# An antibody interface on a response regulator receiver domain

The target is a response regulator receiver domain-containing protein from Paracoccaceae, and the sequence shown may be just one domain of it. The site centers on a helix running from M35 to E44, bordered by D34, D45, T46, the H58–D61 segment, and helical residues R68 and A72.

Target sequence: MSRLILIVEDEILVGLDLSEALHEAGFRTRLARDMFSALRIALEDTVDLATMDVNLAHDTDGVETAIRLRQAHDVPSVFVSASLDGKTRERAQASGPVGFLDKPVATQQLVGVVTRYLAQADAAGPRA

Starting antibody Fv: VH: QVQLKESGPGLVAPSQSLSITCTVSGLSISDEWFNWVRQPPGKGLEWLGMIVNKGKTVYNSTLKSRLSISKDNSKSQIFLKMNSLQTIDDARYYCVREDVDLFLLQYWGQGTLVTVSA VL: QAVVTQESALTTSPGETVTLTCRSSTGAVSSRYLVNWVQEKPDHLFTGLIGAYNKRAPGVPARFSGSLIGDKAALTITGAQTEDEAIYFCALDDLLYAVFGGGTKLTVL

Predicted complex (target, then binder):
Amino acid sequence: MSRLILIVEDEILVGLDLSEALHEAGFRTRLARDMFSALRIALEDTVDLATMDVNLAHDTDGVETAIRLRQAHDVPSVFVSASLDGKTRERAQASGPVGFLDKPVATQQLVGVVTRYLAQADAAGPRA
Amino acid sequence: QVQLKESGPGLVAPSQSLSITCTVSGLSISDEWFNWVRQPPGKGLEWLGMIVNKGKTVYNSTLKSRLSISKDNSKSQIFLKMNSLQTIDDARYYCVREDVDLFLLQYWGQGTLVTVSA
Amino acid sequence: QAVVTQESALTTSPGETVTLTCRSSTGAVSSRYLVNWVQEKPDHLFTGLIGAYNKRAPGVPARFSGSLIGDKAALTITGAQTEDEAIYFCALDDLLYAVFGGGTKLTVL
Repeated sequence: MSRLILIVEDEILVGLDLSEALHEAGFRTRLARDMFSALRIALEDTVDLATMDVNLAHDTDGVETAIRLRQAHDVPSVFVSASLDGKTRERAQASGPVGFLDKPVATQQLVGVVTRYLAQADAAGPRA
Repeated sequence: QVQLKESGPGLVAPSQSLSITCTVSGLSISDEWFNWVRQPPGKGLEWLGMIVNKGKTVYNSTLKSRLSISKDNSKSQIFLKMNSLQTIDDARYYCVREDVDLFLLQYWGQGTLVTVSA
Repeated sequence: QAVVTQESALTTSPGETVTLTCRSSTGAVSSRYLVNWVQEKPDHLFTGLIGAYNKRAPGVPARFSGSLIGDKAALTITGAQTEDEAIYFCALDDLLYAVFGGGTKLTVL
């Protein structure tokens, strides 16, 4: 079964562009526009990795979302943000981030980060 | 019209196990989220846990070691099992359907009273 | 972990506006929570009124509204009616844990 990538992004067109690129790379995707929609998806499905915008709809915080996804569901996040300052990057460390990418991100760069991470996870083998 | 009916044992001896069945009509339980909530006599409400549409469960962390929630979609039933009951577990136990679009504990059964005594 | 605090009792009159509040011991009640408001009427009749702090369920009268005011969640009944006499619970829900307040007994005289 192909890996599921959760795209957490409040801008619909950005989310759809990321989804198309990830589908072309052989991943399944689901899109969430705010924190609770993301957490609902992680309760309903097995999510392998999230792409995470720092600023989300309904005043929800992408860093907080990533922390909750890691703590409750062991879902890692790659952050995608227009400007990622040092304080935000420091807060994000609590989520154990896969990486940080600045917007505008080339979709090939995002797909590469996702693919490299999941290949490394497969090579590490089953967890005890 | 959605209806939830809890069925339980009434009396349970200390240290024994509790099993409650919630029978649902008026909707398919395979697409829905359900919660268990209890109310001790003269006290407020305590959330016990939930089961989502695909069967994943989440439990109240203080009770997690004693709780099990499951369901049988073909019978339209949700189950609560609780081990090692003591008198502090005296309560009315409710099955609650959650509306996932509103994130609301919307429809409640009338509950079933459970008393722990010898 | 959080303790959720509500007024134990409030009294109002038909036609008046009354506001019930819901406070958390762990900080401000904000958009970090999916606030629920639930009504209990006699014989253990529970009905969910408001989800996601401000979203009214279908069939709930428009006089019920939910909001965030300062550091609290609030349920406002605009033009209270005698049938609104009930116990009202709030719950703070983050999809991993839900905590109920102690309930507010609303009397409509």

Binder residues are marked HC (heavy chain) or LC (light chain) and numbered sequentially along each chain; unmarked residues belong to the target. All structures and binding changes here are computational predictions, not experimental observations.

## The central helix and its borders

The first design combines HC W33Y with LC L34F/D94G/L95I. HC W33 lies against R40, L43 and E44, LC L34 against F36, and LC L95 against F36, L39 and L43, while LC D94 grazes F36 and R68. The modelled interface deteriorates, and the starting design stays. No reliable pose emerges, so the cause cannot be located.

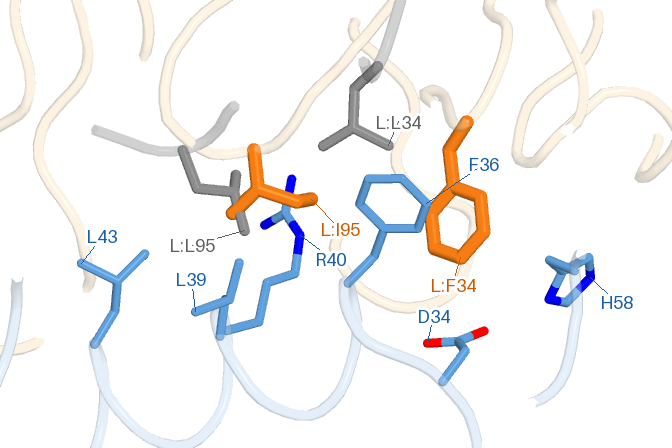
LC L95I and LC L34F near F36, L39 and L43, with old side chains gray, new ones orange and target residues blue. Here and below, any dashes link polar atoms that lie close in one sampled model; the discussion ignores those that don't recur across predictions.

HC K56R replaces a CDR2 lysine that rests on L43 and hydrogen bonds to H73. The mutation is predicted to be beneficial and enters the running best. Arginine keeps the L43 contact and trades H73 for the backbone of A42 and L43. Its broad guanidinium group probably suits the carbonyls exposed near the helix end.

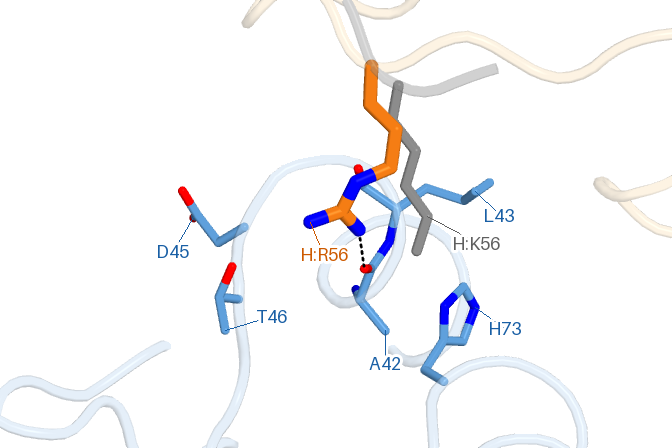
HC K56R with A42, L43, D45, T46 and H73.

The next design joins HC F103D to LC L95Q/L96F. HC F103 contacts F36 and R40, LC L95 covers the F36/L39/L43 patch, and LC L96 meets A72. The combination is computed to be strongly unfavorable and is discarded. No pose is trustworthy, though polar groups on this largely nonpolar surface could be costly to bury.

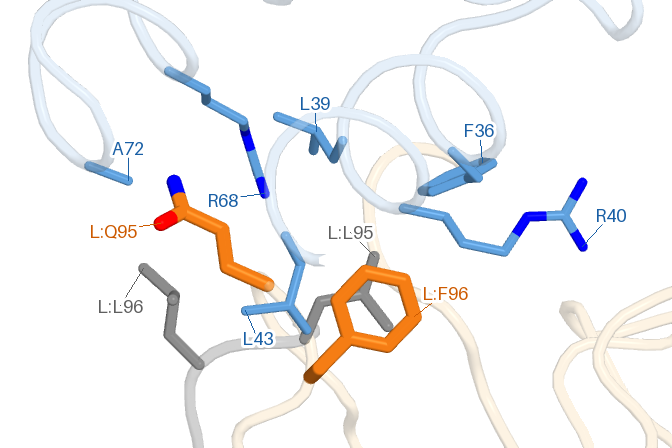
LC L95Q and LC L96F near F36, L39, L43 and A72.

HC K54R with LC R32K/L34F alters a salt bridge from HC K54 to D45 and the contact of LC L34 with F36. LC R32 hydrogen bonds to R68 through its backbone, bringing like charges close. The modelled interface deteriorates sharply, leaving the running best unchanged. The pose is again uncertain. LC L34F also appears in the first design, which raises suspicion without isolating it.

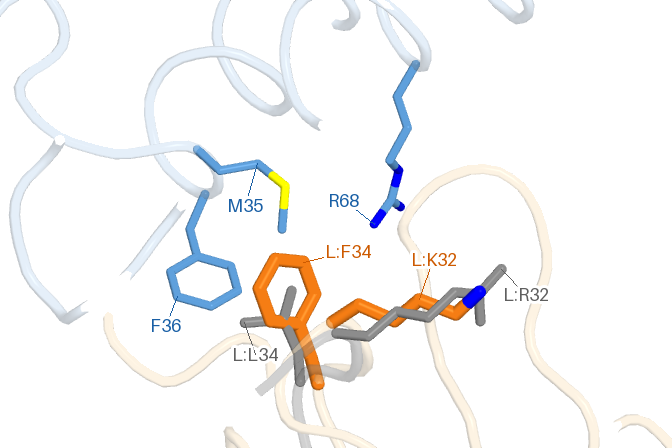
LC R32K and LC L34F beside M35, F36 and R68.

## The CDR2 loops

LC Y53F removes the hydroxyl from a tyrosine with no consistent target contact. This is predicted to be beneficial and is carried forward. The phenylalanine settles against D34, F36 and H58, although LC L95 loses L43 and LC L96 loses A72. Plausibly, the ring enters this site more easily without a hydroxyl to desolvate.

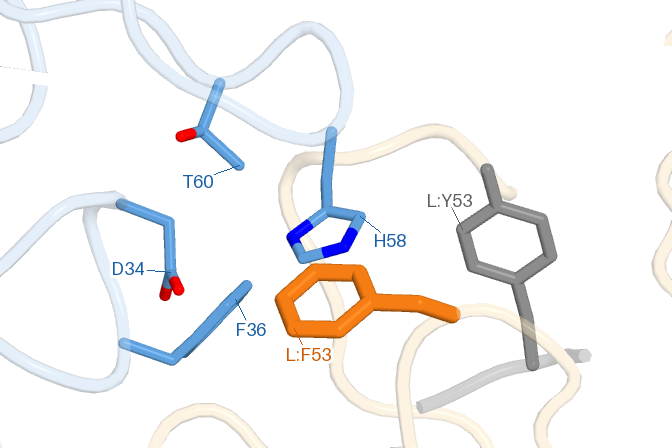
LC Y53F near D34, F36, H58 and T60, with the old binder laid onto the new pose.

HC K54N puts a neutral amide in place of the lysine paired with D45. The change is computed to be unfavorable, so lysine stays. Asparagine contacts E44 and hydrogen bonds to the backbone of L43 and E44, while HC V52 leaves L43. The new bonds apparently cannot make up for the lost salt bridge.

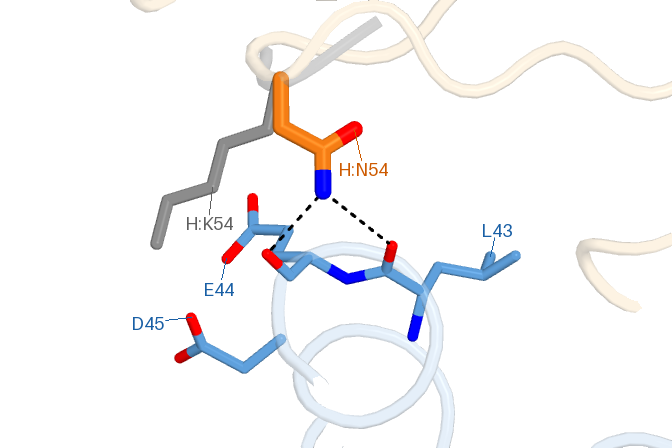
HC K54N with L43, E44 and D45.

## The light chain loops and their neighbors

In LC S31T/R32V/Y33W/D93L, the original serine hydrogen bonds to the D59 backbone, the arginine sits by R68, and the tyrosine and aspartate brush F36. The design is predicted to be strongly deleterious and is dropped. LC V32 retains the backbone bond to R68, but LC T31 loses the bond to D59. LC F53 slips off D34 and F36, and HC V100 loses a backbone bond to R40. The added bulk may displace neighboring loops.

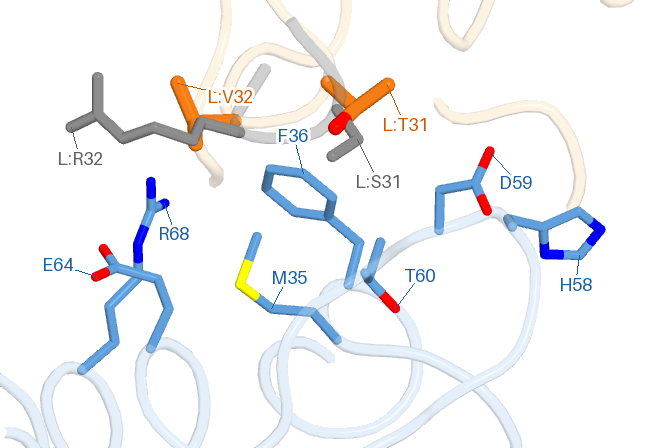
LC S31T and LC R32V near M35, F36, D59 and R68.

LC S31N/R32Q/N54G/D93S revisits the residues facing D59, R68 and F36, and includes LC N54, which has no persistent contact. The modelled interface improves, giving a new running best. LC N31 hydrogen bonds to the H58 backbone, LC Q32 meets M35 and keeps the R68 bond, and LC F53 gains T60. Relieving charge repulsion while retaining polar contacts may help, but no single mutation can be credited.

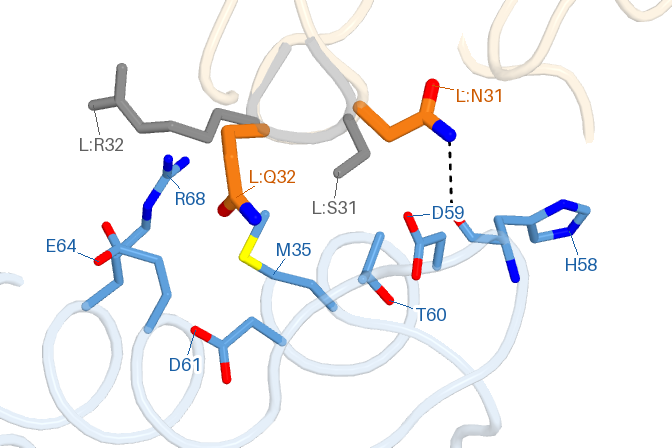
LC R32Q and LC S31N near M35, H58, D59 and R68.

LC K55R changes a lysine that only skims H58. Its effect is predicted to be neutral, and it is not kept. Arginine finds no lasting partner, suggesting that this position lies outside the working interface.

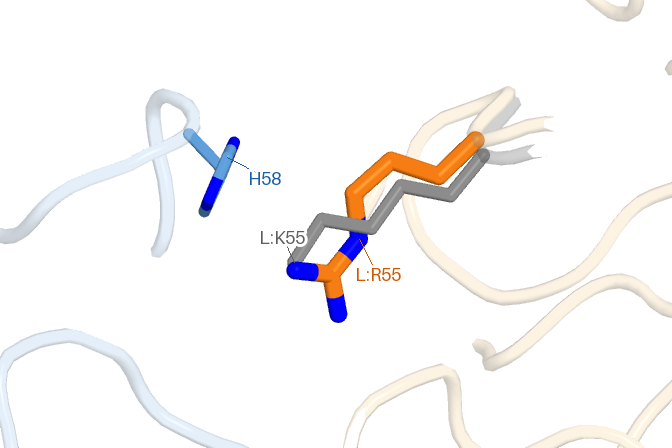
LC K55R beside H58.

HC V100E accompanies LC Y33K/F53N. HC V100 contacts R40 and bonds to it through its backbone, LC Y33 grazes F36, and LC F53 spans D34, H58 and T60. Together the mutations are computed to be unfavorable, and the running best stands. HC E100 forms a salt bridge with R40, but HC D101 loses its own. LC N53 retains only H58. Exchanging one salt bridge for another may gain too little to offset the missing ring, despite new LC CDR1 bonds to D59.

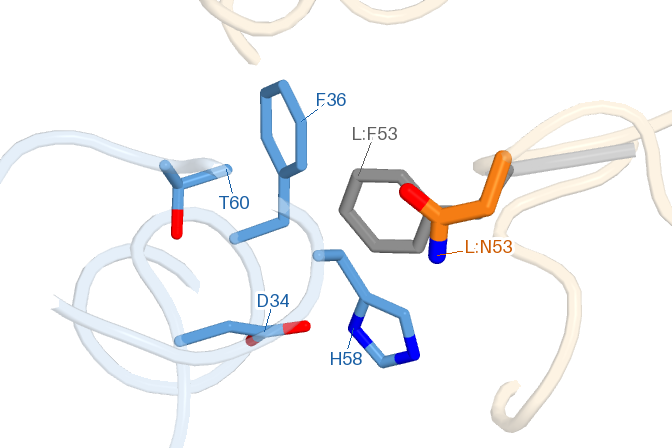
LC F53N with D34, F36, H58 and T60.

LC Q32G removes the side chain lying against M35. The modelled interface is essentially unchanged, and glutamine stays. Glycine still makes the backbone bond to R68, so the main chain seems to matter more here than the M35 contact.

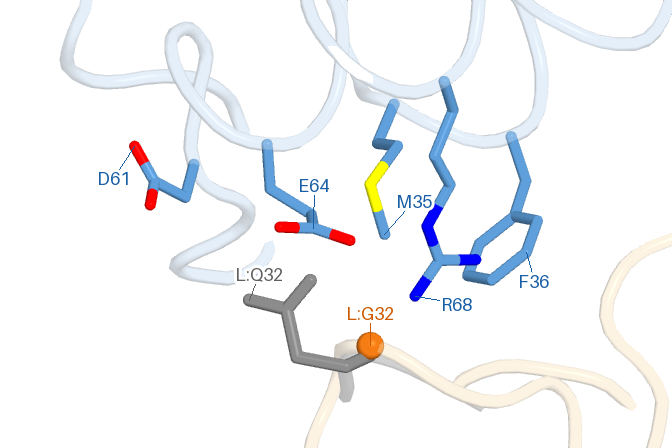
LC Q32G near M35, D61 and R68.

LC L96T shortens a leucine now in only glancing contact with L43 and A72. The mutation is predicted to be neutral and is left behind. Threonine makes no regular contact, implying that the leucine contributes little in this pose.

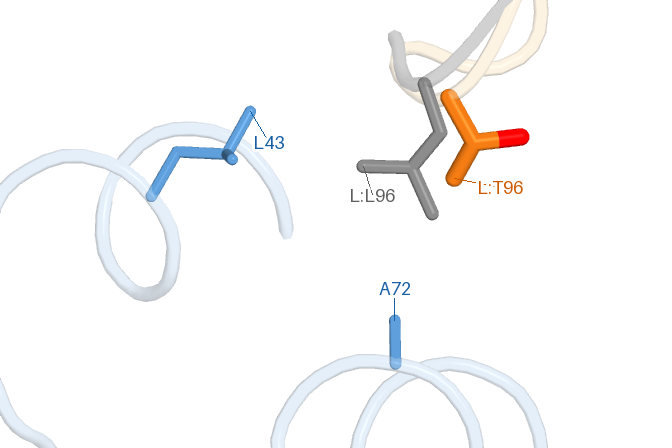
LC L96T with L43 and A72.

## Around R40, E44 and F36

HC N53Y with LC N31M/F53Q changes the asparagine against E44, the asparagine bonded to the H58 backbone, and the ring across D34, H58 and T60. The modelled interface deteriorates markedly, and the design is set aside. HC Y53 still contacts E44, but LC M31 loses the hydrogen bond and LC Q53 reaches only H58. These light chain losses are a plausible cause.

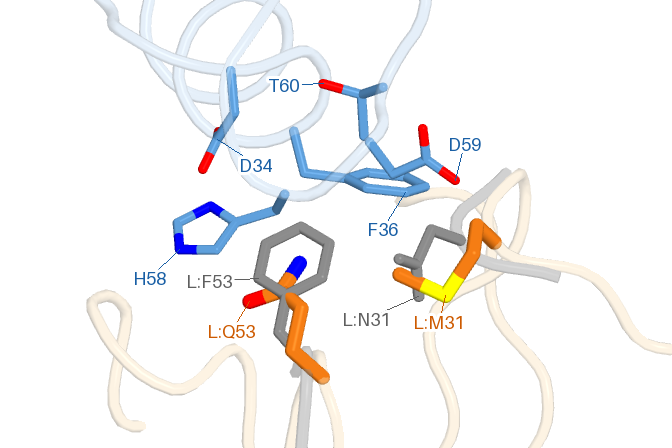
LC N31M and LC F53Q near D34, H58 and T60.

HC F103R replaces the CDR3 ring lying against F36 and R40. It is predicted to be deleterious, so phenylalanine remains. The packing disappears, the new positive charge sits near R40, and HC D101 loses its salt bridge. Lost packing and repulsion probably act together.

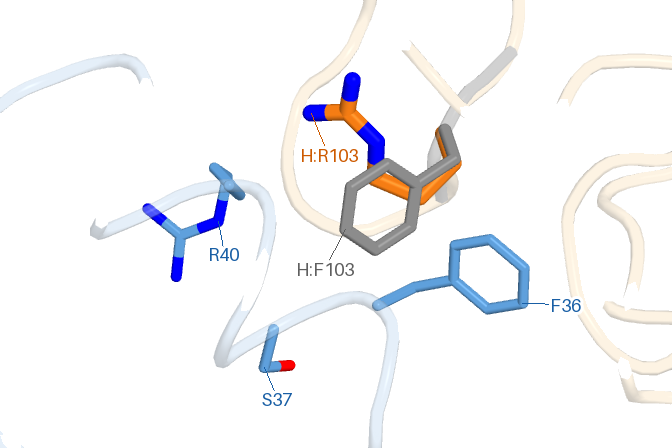
HC F103R with F36, S37 and R40.

HC N53S joins LC Y33I/L34I. HC N53 rests on E44, while LC L34 contacts F36 and LC Y33 just brushes it. The design is computed to be favorable and becomes the running best. HC S53 hydrogen bonds to E44 through side chain and backbone, HC V52 and HC K54 also engage E44, and LC Q32 bonds to the D59 backbone. Both isoleucines preserve their predecessors' contacts. The small serine may let its loop approach E44, though its effect is not isolated. The gain comes despite losing the salt bridge between HC D101 and R40.

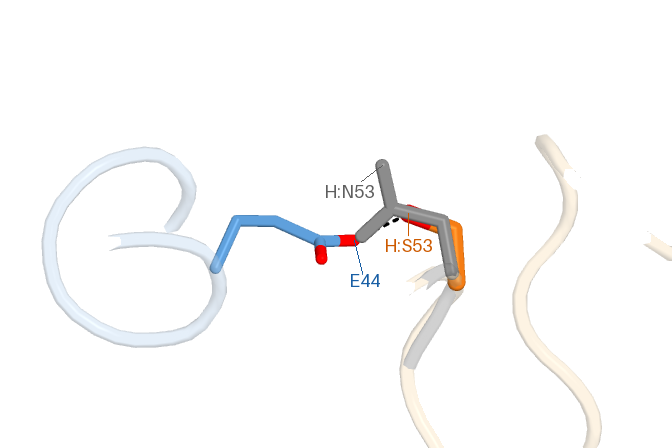
HC N53S beside E44.

## What this target wants from a binder

The best design overall carries HC N53S/K56R and LC S31N/R32Q/Y33I/L34I/Y53F/N54G/D93S. It has a confidently modelled interface and is predicted to be far more favorable than the start.

Final sequence: VH: QVQLKESGPGLVAPSQSLSITCTVSGLSISDEWFNWVRQPPGKGLEWLGMIVSKGRTVYNSTLKSRLSISKDNSKSQIFLKMNSLQTIDDARYYCVREDVDLFLLQYWGQGTLVTVSA VL: QAVVTQESALTTSPGETVTLTCRSSTGAVSNQIIVNWVQEKPDHLFTGLIGAFGKRAPGVPARFSGSLIGDKAALTITGAQTEDEAIYFCALSDLLYAVFGGGTKLTVL

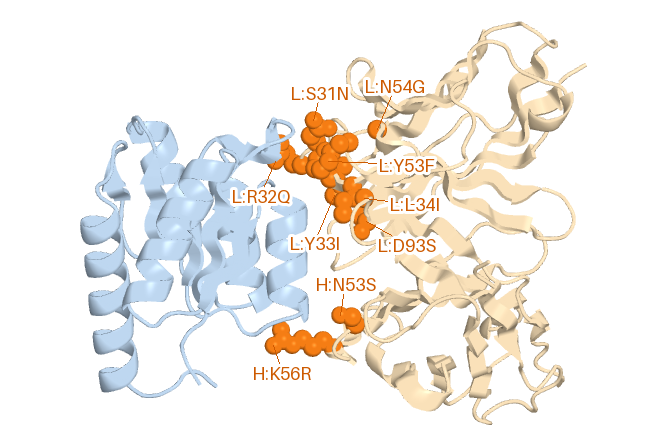
The final complex, with the target pale blue, the binder pale orange and side chains that differ from the start as orange spheres.

The predictions favor nonpolar coverage of the central helix, with aromatic HC W33 and HC F103 against R40 and aliphatic LC I34 and LC L95 against F36. Phenylalanine at LC 53 extends that coverage to H58 and T60. At the helix end, they favor arginine at HC 56 for backbone hydrogen bonds, lysine at HC 54 for D45 and, less certainly, serine at HC 53 for E44. Neutral amides at LC 31 and LC 32 suit the H58–D61 backbone, although the LC 32 side chain appears dispensable, and LC 55 and LC 96 tolerate the changes tried.

The predictions argue against a positive charge at HC 103 and against giving up the D45 salt bridge. Designs with phenylalanine at LC 34, or an amide at LC 53 or LC 95, also fare poorly, though those mutations are never tested alone.